Antibody variants against a Burkholderiaceae DUF4174 domain-containing protein

Our target is a DUF4174 domain-containing protein from Burkholderiaceae: MNRYLVLAGIMGTMLMGMTTISKAGGSTAPSVEQYSWQKRLLIIFAGNADSAALSKQRATIEGSKGFPERDLLVIEVIGNDVQGVGDSASALRQRYGVKAGTFRVLLVGKDGGVKLDSHEPIESRELFKTIDAMPMRKQEAAGRGT

Our starting antibody Fv, with heavy (H:) and light (L:) chains each numbered sequentially, is: VH: QVQLQESGPGLVKPSETLSLTCTVSGFSIGMHSWHWVRQAPGKGLEWLGVIMYDGTSSYNTPFTSRLTISVDTSKNQFSLKLSSVTAADTAVYYCARLVFSGVTHWGQGTLVTVSS VL: EIVLTQSPDFQSVTPKEKVTITCRASQSVYGNLHWYQQKPDQSPKLLIKHASELVSGIPSRFSGSGSGTDFTLTINSLEAEDAATYYCQQIHSLPITFGQGTKLEIK

Co-folded model of the target and the binder:
Amino acid sequence: MNRYLVLAGIMGTMLMGMTTISKAGGSTAPSVEQYSWQKRLLIIFAGNADSAALSKQRATIEGSKGFPERDLLVIEVIGNDVQGVGDSASALRQRYGVKAGTFRVLLVGKDGGVKLDSHEPIESRELFKTIDAMPMRKQEAAGRGT
Amino acid sequence: QVQLQESGPGLVKPSETLSLTCTVSGFSIGMHSWHWVRQAPGKGLEWLGVIMYDGTSSYNTPFTSRLTISVDTSKNQFSLKLSSVTAADTAVYYCARLVFSGVTHWGQGTLVTVSS
Amino acid sequence: EIVLTQSPDFQSVTPKEKVTITCRASQSVYGNLHWYQQKPDQSPKLLIKHASELVSGIPSRFSGSGSGTDFTLTINSLEAEDAATYYCQQIHSLPITFGQGTKLEIK
Repeated sequence: MNRYLVLAGIMGTMLMGMTTISKAGGSTAPSVEQYSWQKRLLIIFAGNADSAALSKQRATIEGSKGFPERDLLVIEVIGNDVQGVGDSASALRQRYGVKAGTFRVLLVGKDGGVKLDSHEPIESRELFKTIDAMPMRKQEAAGRGT
Repeated sequence: QVQLQESGPGLVKPSETLSLTCTVSGFSIGMHSWHWVRQAPGKGLEWLGVIMYDGTSSYNTPFTSRLTISVDTSKNQFSLKLSSVTAADTAVYYCARLVFSGVTHWGQGTLVTVSS
Repeated sequence: EIVLTQSPDFQSVTPKEKVTITCRASQSVYGNLHWYQQKPDQSPKLLIKHASELVSGIPSRFSGSGSGTDFTLTINSLEAEDAATYYCQQIHSLPITFGQGTKLEIK
């Protein structure tokens, strides 16, 4: 049984339509490291807030259900601003090999590995298909009776 | 100060079950994941598996039929059981806390010898 | 399973010299590669995380570089205390794997 609170992304959508966003910002906010083996990460990189790809990706997330059930945490890195974790934008870009000013979206597994890597918005169907094929996800679903 | 300490028998007979416990101090074991790694004498490091905070586990492929990792939160401990051991299972066994950035804490290591 | 191949397996080195150890992954691990030092009869110690990030408390003579499949650990001015075995590790894909190790000895 997964007892961890599942948090919705920046759009504020969580299980059953409630909005909860993990606090991020400043040097005291939690790092992605604190989610090791607990959360899958959808990390969205954009050069600025006006990115059309960012808007499309946000719309996909807001219209989707099943993120909390899959322990999926959304992190946005827009210019120098980070939402969802306390890591700096430059540290996250360097860690994942993302060029500044570009749109990129990554799905990171609970083990820290990059499972999807796209320069275009990822549809929720592809996200769920990828997550549901993971061995750890199959174990979770069996334990939760889903 | 976080410390991990392995304990258990140092000698196990072939075909029996190797059983080890890792005691965690200075840190609550709940809401985190815990790993076992071993190192045969003169050989490299081999990851055995993980138990996650929700009680689910994932094991390295050669061990899926023989390995069980479990947690006892009331004792702040997690454990390893490896059944049907052979001489090939002789190794130093480490418990570990491992995150995205690698192993942050290792146990001291305990040698387990599989011999008649 | 992702295989990590280190080179060299063994190197005898003179103090104050520069040492380079390589790790090659059988497929891309992005920056999800870490380096450890292990001295005889001790647990491994994390030196470099995420390919190039020096762990707090590790001397600045240690550095790491690379991404994808090719990675390098460098010791810029070797000291006697650096005699040890060095391992790379990936956590990009299960199972978690380590390189076979590189043993450094002092001449």

Every structure here, and every gain, loss or tie, is computed rather than measured.

Trial 1. We begin with H to Y at position L:92, in CDR-L3. The histidine rests against target residues G113 and V114 (target residues carry no prefix). It hydrogen-bonds to the V114 backbone, while its own backbone bonds to K115. Relative to the start, our current lead, the edit is predicted to be detrimental to binding. The variant has no reliable placement on the target, so we can only infer that tyrosine is too large to reproduce the histidine's fit.

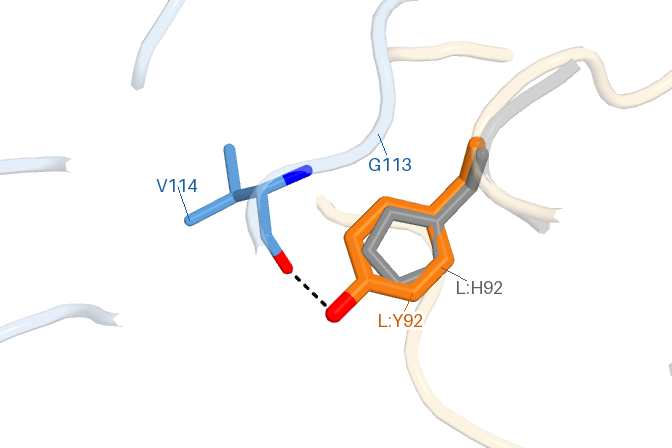
H to Y at position L:92, with the old side chain gray, the new one orange, and target residues G113 and V114 blue. The close-ups each come from a single predicted structure, whose polar contacts are dashed; the text follows the consensus of the predictions, so the two can differ.

Trial 2. Next come Y to G at position L:30, in CDR-L1, and H to L at position L:92. The tyrosine lies against V114 and D117 and hydrogen-bonds to the latter, while the histidine holds G113 through K115. With both edits, the antibody is expected to bind more loosely than the current lead. No dependable bound structure emerges. Each edit removes a hydrogen-bonding ring, but we cannot divide the blame.

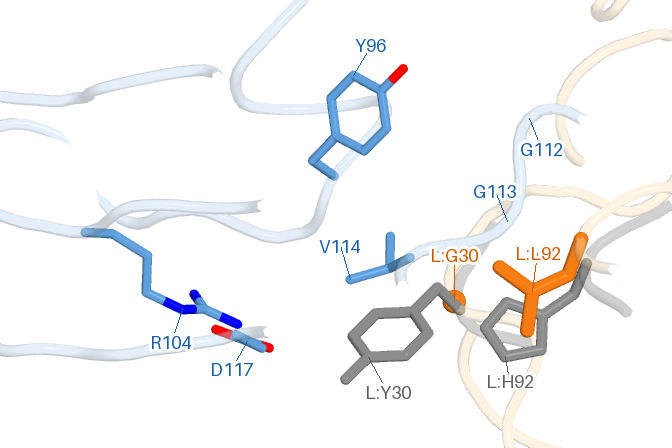
Y to G at position L:30 and H to L at position L:92, overlaid on the earlier pose near G113, V114 and D117.

Trial 3. Now take G to S at position L:31, in CDR-L1, where the glycine only grazes R95. The edit leaves the antibody a far stronger predicted binder, and it becomes the current lead. Serine also just grazes R95, and L:L94 loses its contact with D111, so the contacts do not explain the gain. Perhaps replacing a flexible glycine steadies the loop.

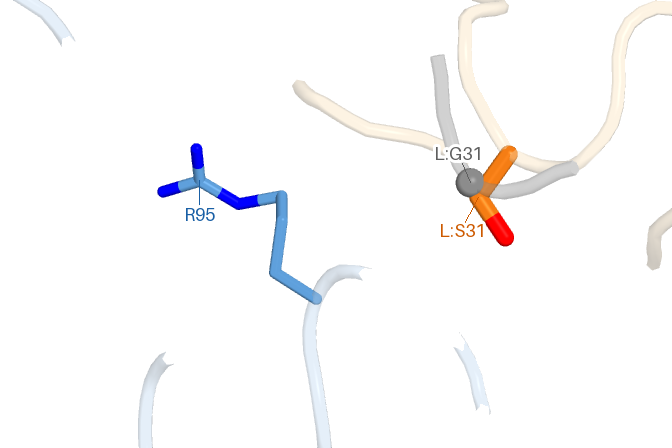
G to S at position L:31, beside target R95.

Trial 4. Consider E to F at position L:53, in CDR-L2, where the glutamate forms a salt bridge with R95. The variant is expected to fall short of the current lead. Phenylalanine settles against Q94, and L:L94 gains packing and a backbone hydrogen bond with D111. Those additions apparently do not repay the loss of a negative charge beside the arginine.

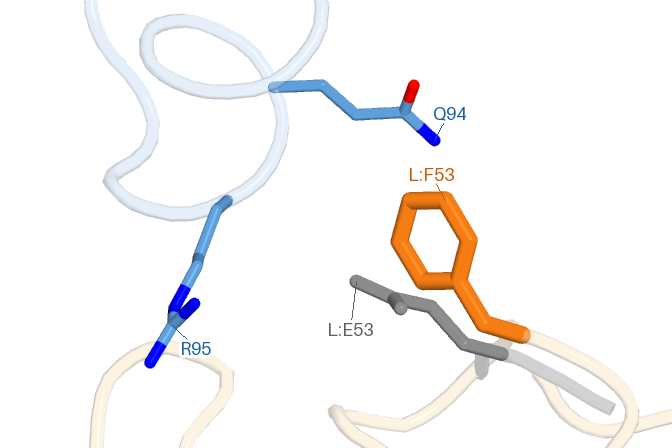
E to F at position L:53, with target Q94 and R95.

Trial 5. In CDR-H3, we have F to Y at position H:100. The phenylalanine nestles among V32, E33, S36, L41, D111 and G112, and its backbone bonds to S36. The modelled grip loosens relative to the current lead. Tyrosine keeps most of those neighbours, and backbone bonds form from H:Y100 to E33 and from L:L94 to D111, but contact with L41 disappears. The added hydroxyl may, in this setting, shift the ring away from that hydrophobic partner.

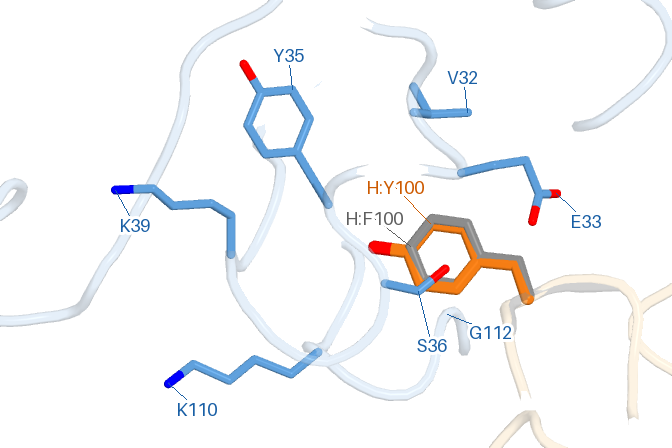
F to Y at position H:100 near V32, E33, S36 and G112, with the old binder overlaid on the new pose.

Trial 6. Here F to Y at position H:100, at that same site, comes with I to L at position L:91, a CDR-L3 residue that lightly brushes W37 and D111 through G113. This form is predicted to perform about on a par with the current lead, which we keep. Leucine's contacts are just as faint, but the tyrosine now reaches L41. The leucine may therefore help accommodate it.

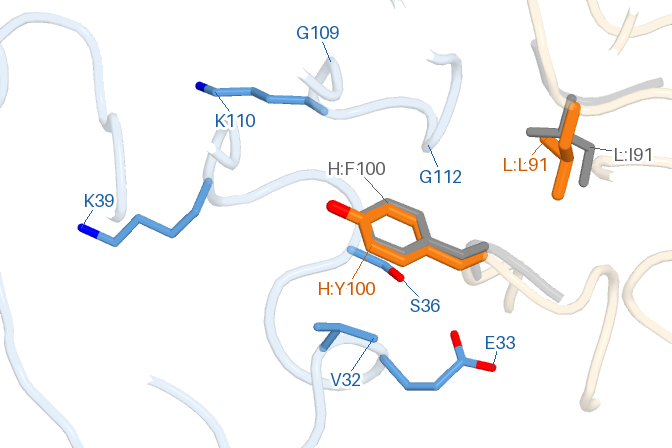
F to Y at position H:100 and I to L at position L:91, near V32, E33, S36 and G112.

Trial 7. We turn to Y to I at position L:30, whose ring leans on V114 and D117. Relative to the current lead, this is predicted to be highly detrimental to binding. The variant cannot be placed with confidence. A short, branched side chain probably cannot cover the same surface, and no second edit compensates.

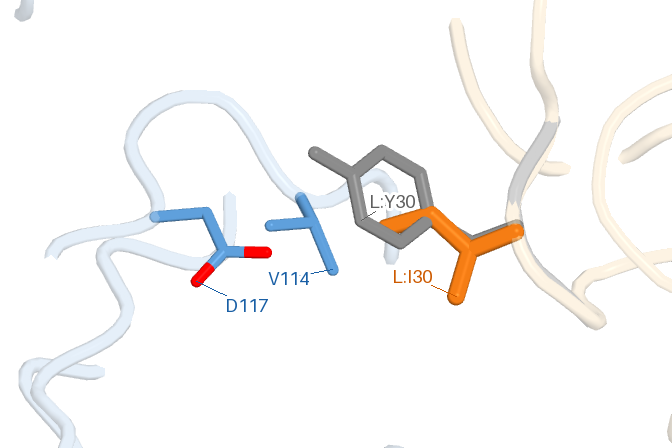
Y to I at position L:30, overlaid on the earlier pose beside V114 and D117.

Trial 8. This pair is H to Q at position L:50 and L to Y at position L:94. The CDR-L2 histidine touches and hydrogen-bonds to R95, and the CDR-L3 leucine meets W37 and M136. With both in place, the antibody is expected to bind far more loosely than the current lead. Its new contacts are uncertain. Losing the ring beside R95, crowding W37, or both could be responsible.

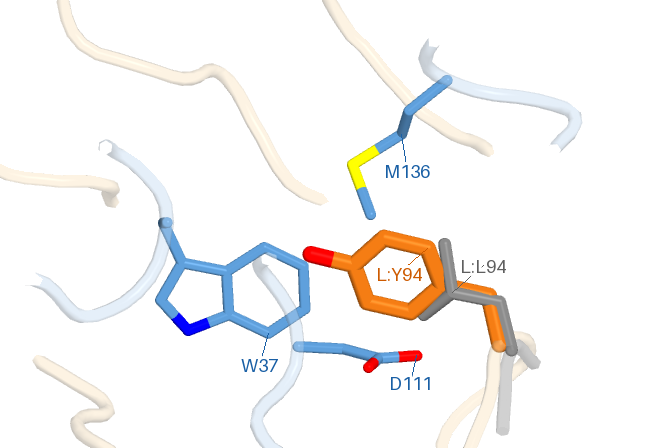
L to Y at position L:94, overlaid on the earlier pose near W37, D111 and M136.

Trial 9. Now M to F at position H:52, in CDR-H2, joins Y to I at position L:30. The methionine contacts W37 and M136, and the tyrosine contacts V114 and D117. The pair leaves a much weaker predicted binder than the current lead, with no trustworthy pose. Since the light-chain edit is very costly alone, we learn little about the phenylalanine.

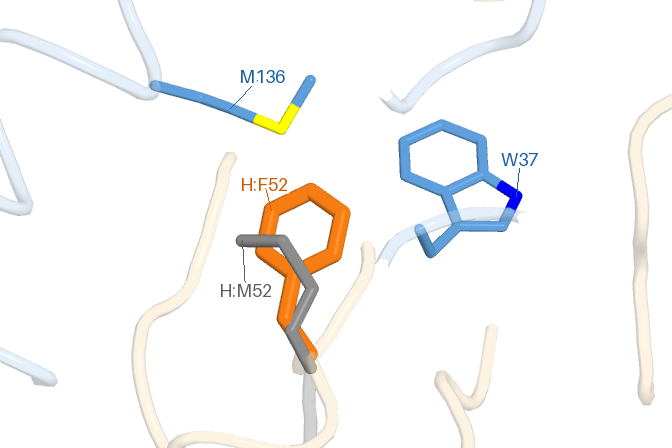
M to F at position H:52, overlaid on the earlier pose beside W37 and M136.

Trial 10. Take S to A at position H:58, a CDR-H2 residue that just skims Q139. The variant is expected to surpass the current lead, and it takes over. Alanine makes no lasting target contact, but nearby H:T56 now meets Q139, while H:L98 loses its backbone bond to W37. The benefit looks indirect, possibly a small resettling of the loop.

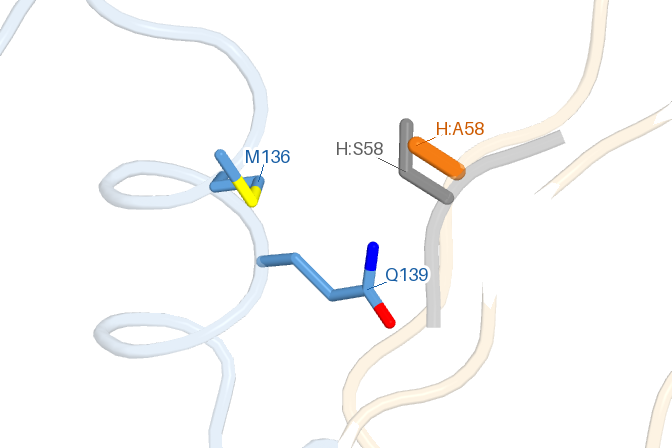
S to A at position H:58, with target M136 and Q139.

Trial 11. Next door is S to T at position H:57, where the serine's backbone bonds to Q139. The modelled grip tightens, and this variant becomes the current lead. Threonine keeps that bond and adds one from its side chain to Q139, and the bond from H:L98 to W37 returns. The extra methyl group plausibly holds the hydroxyl toward the glutamine.

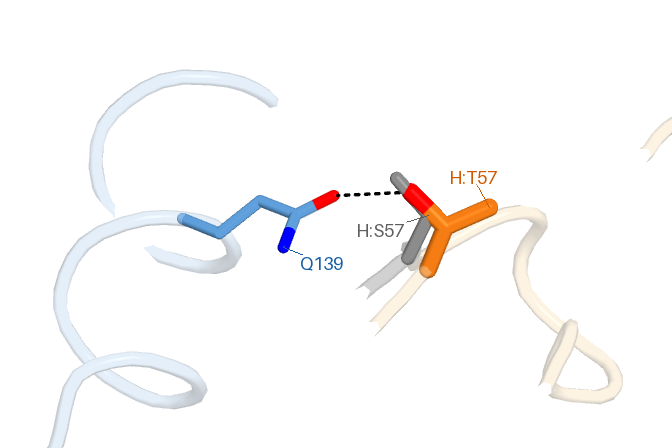
S to T at position H:57, beside target Q139.

Trial 12. Consider Y to L at position L:30. In the current lead, the tyrosine covers V114 and D117 and hydrogen-bonds to D117. The leucine form is predicted to perform far worse, and its position on the target is unresolved. As with isoleucine, hydrophobic bulk alone seems a poor substitute for a ring tipped with a hydroxyl.

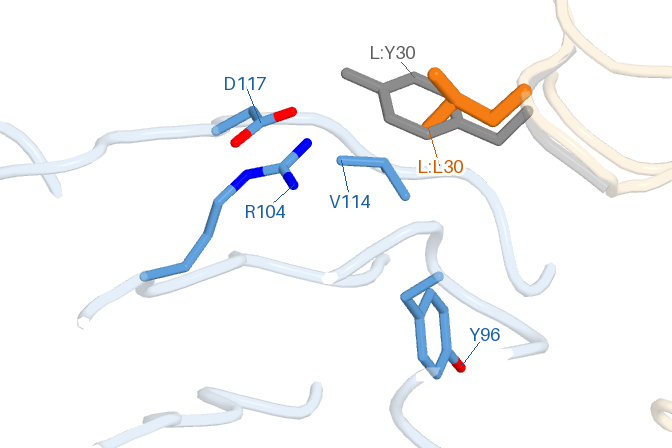
Y to L at position L:30, overlaid on the earlier pose near Y96, R104, V114 and D117.

Trial 13. In CDR-H2, we combine M to L at position H:52 with Y to R at position H:53. The methionine sits against W37 and M136, and the tyrosine against Q38. Together the edits are predicted to benefit binding, and both enter the current lead. Leucine keeps the methionine's partners, while arginine both touches and hydrogen-bonds to Q38. Elsewhere, H:T56 reaches M136 and H:M31 loses its backbone bond to Q38. The arginine's bond or the less flexible leucine could help, but neither is tested alone.

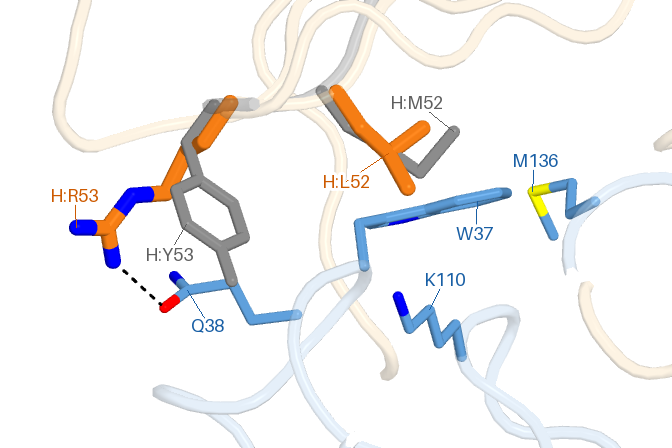
M to L at position H:52 and Y to R at position H:53, with W37, Q38, K110 and M136.

Trial 14. Here we pair Y to P at position L:30 with I to H at position L:91. The tyrosine engages V114 and D117, while the isoleucine only brushes W37 and D111 through G113. The variant is expected to roughly equal the current lead, which stays. Proline has no persistent target contact, but histidine bonds to the D111 backbone and presses against G112. H:M31 regains its bond to Q38 and H:V99 meets E33, while H:R53 loses its packing against Q38, L:S31 a bond to the R95 backbone, and L:H50 a bond to E33. The histidine may offset the missing tyrosine, though we cannot separate the edits.

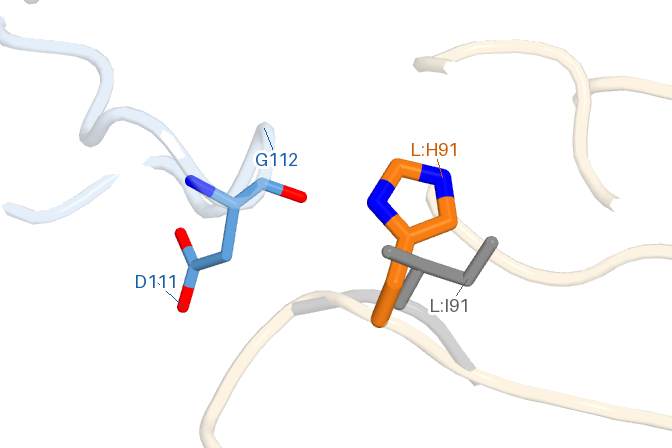
I to H at position L:91 beside D111 and G112, with the old binder overlaid on the new pose.

The best design overall comes from trial 13 and is predicted to bind far better than the start. It carries L:S31, H:L52, H:R53, H:T57 and H:A58: VH: QVQLQESGPGLVKPSETLSLTCTVSGFSIGMHSWHWVRQAPGKGLEWLGVILRDGTTAYNTPFTSRLTISVDTSKNQFSLKLSSVTAADTAVYYCARLVFSGVTHWGQGTLVTVSS VL: EIVLTQSPDFQSVTPKEKVTITCRASQSVYSNLHWYQQKPDQSPKLLIKHASELVSGIPSRFSGSGSGTDFTLTINSLEAEDAATYYCQQIHSLPITFGQGTKLEIK

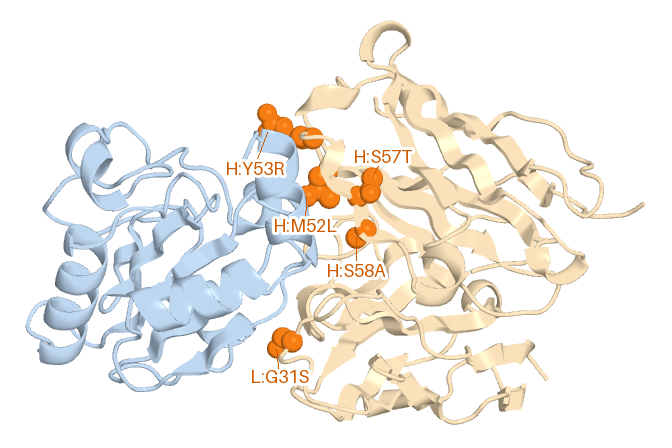
The whole final complex, with the target pale blue, the binder pale orange, and side chains that differ from the start as orange spheres.

So what does this target want? The predictions favor a largely hydrophobic cradle for W37, including H:V50, H:L52, H:L98, L:L94 and L:I96, and an aromatic ring at H:100 that reaches L41. Around that core, they favor polar partners: threonine at H:57 for Q139, histidine at L:92 for the V114 backbone, tyrosine at L:30 for D117, and glutamate at L:53 with histidine at L:50 for R95. Arginine at H:53 suits Q38, at least alongside leucine at H:52. At the edges, they prefer serine at L:31 and alanine at H:58.

They disfavor trading the R95 salt bridge for a hydrophobic ring, putting tyrosine at L:92, or combining glutamine at L:50 with tyrosine at L:94. They also argue against tyrosine at H:100 or removing the ring at L:30, changes that break even only when accompanied by an edit at L:91.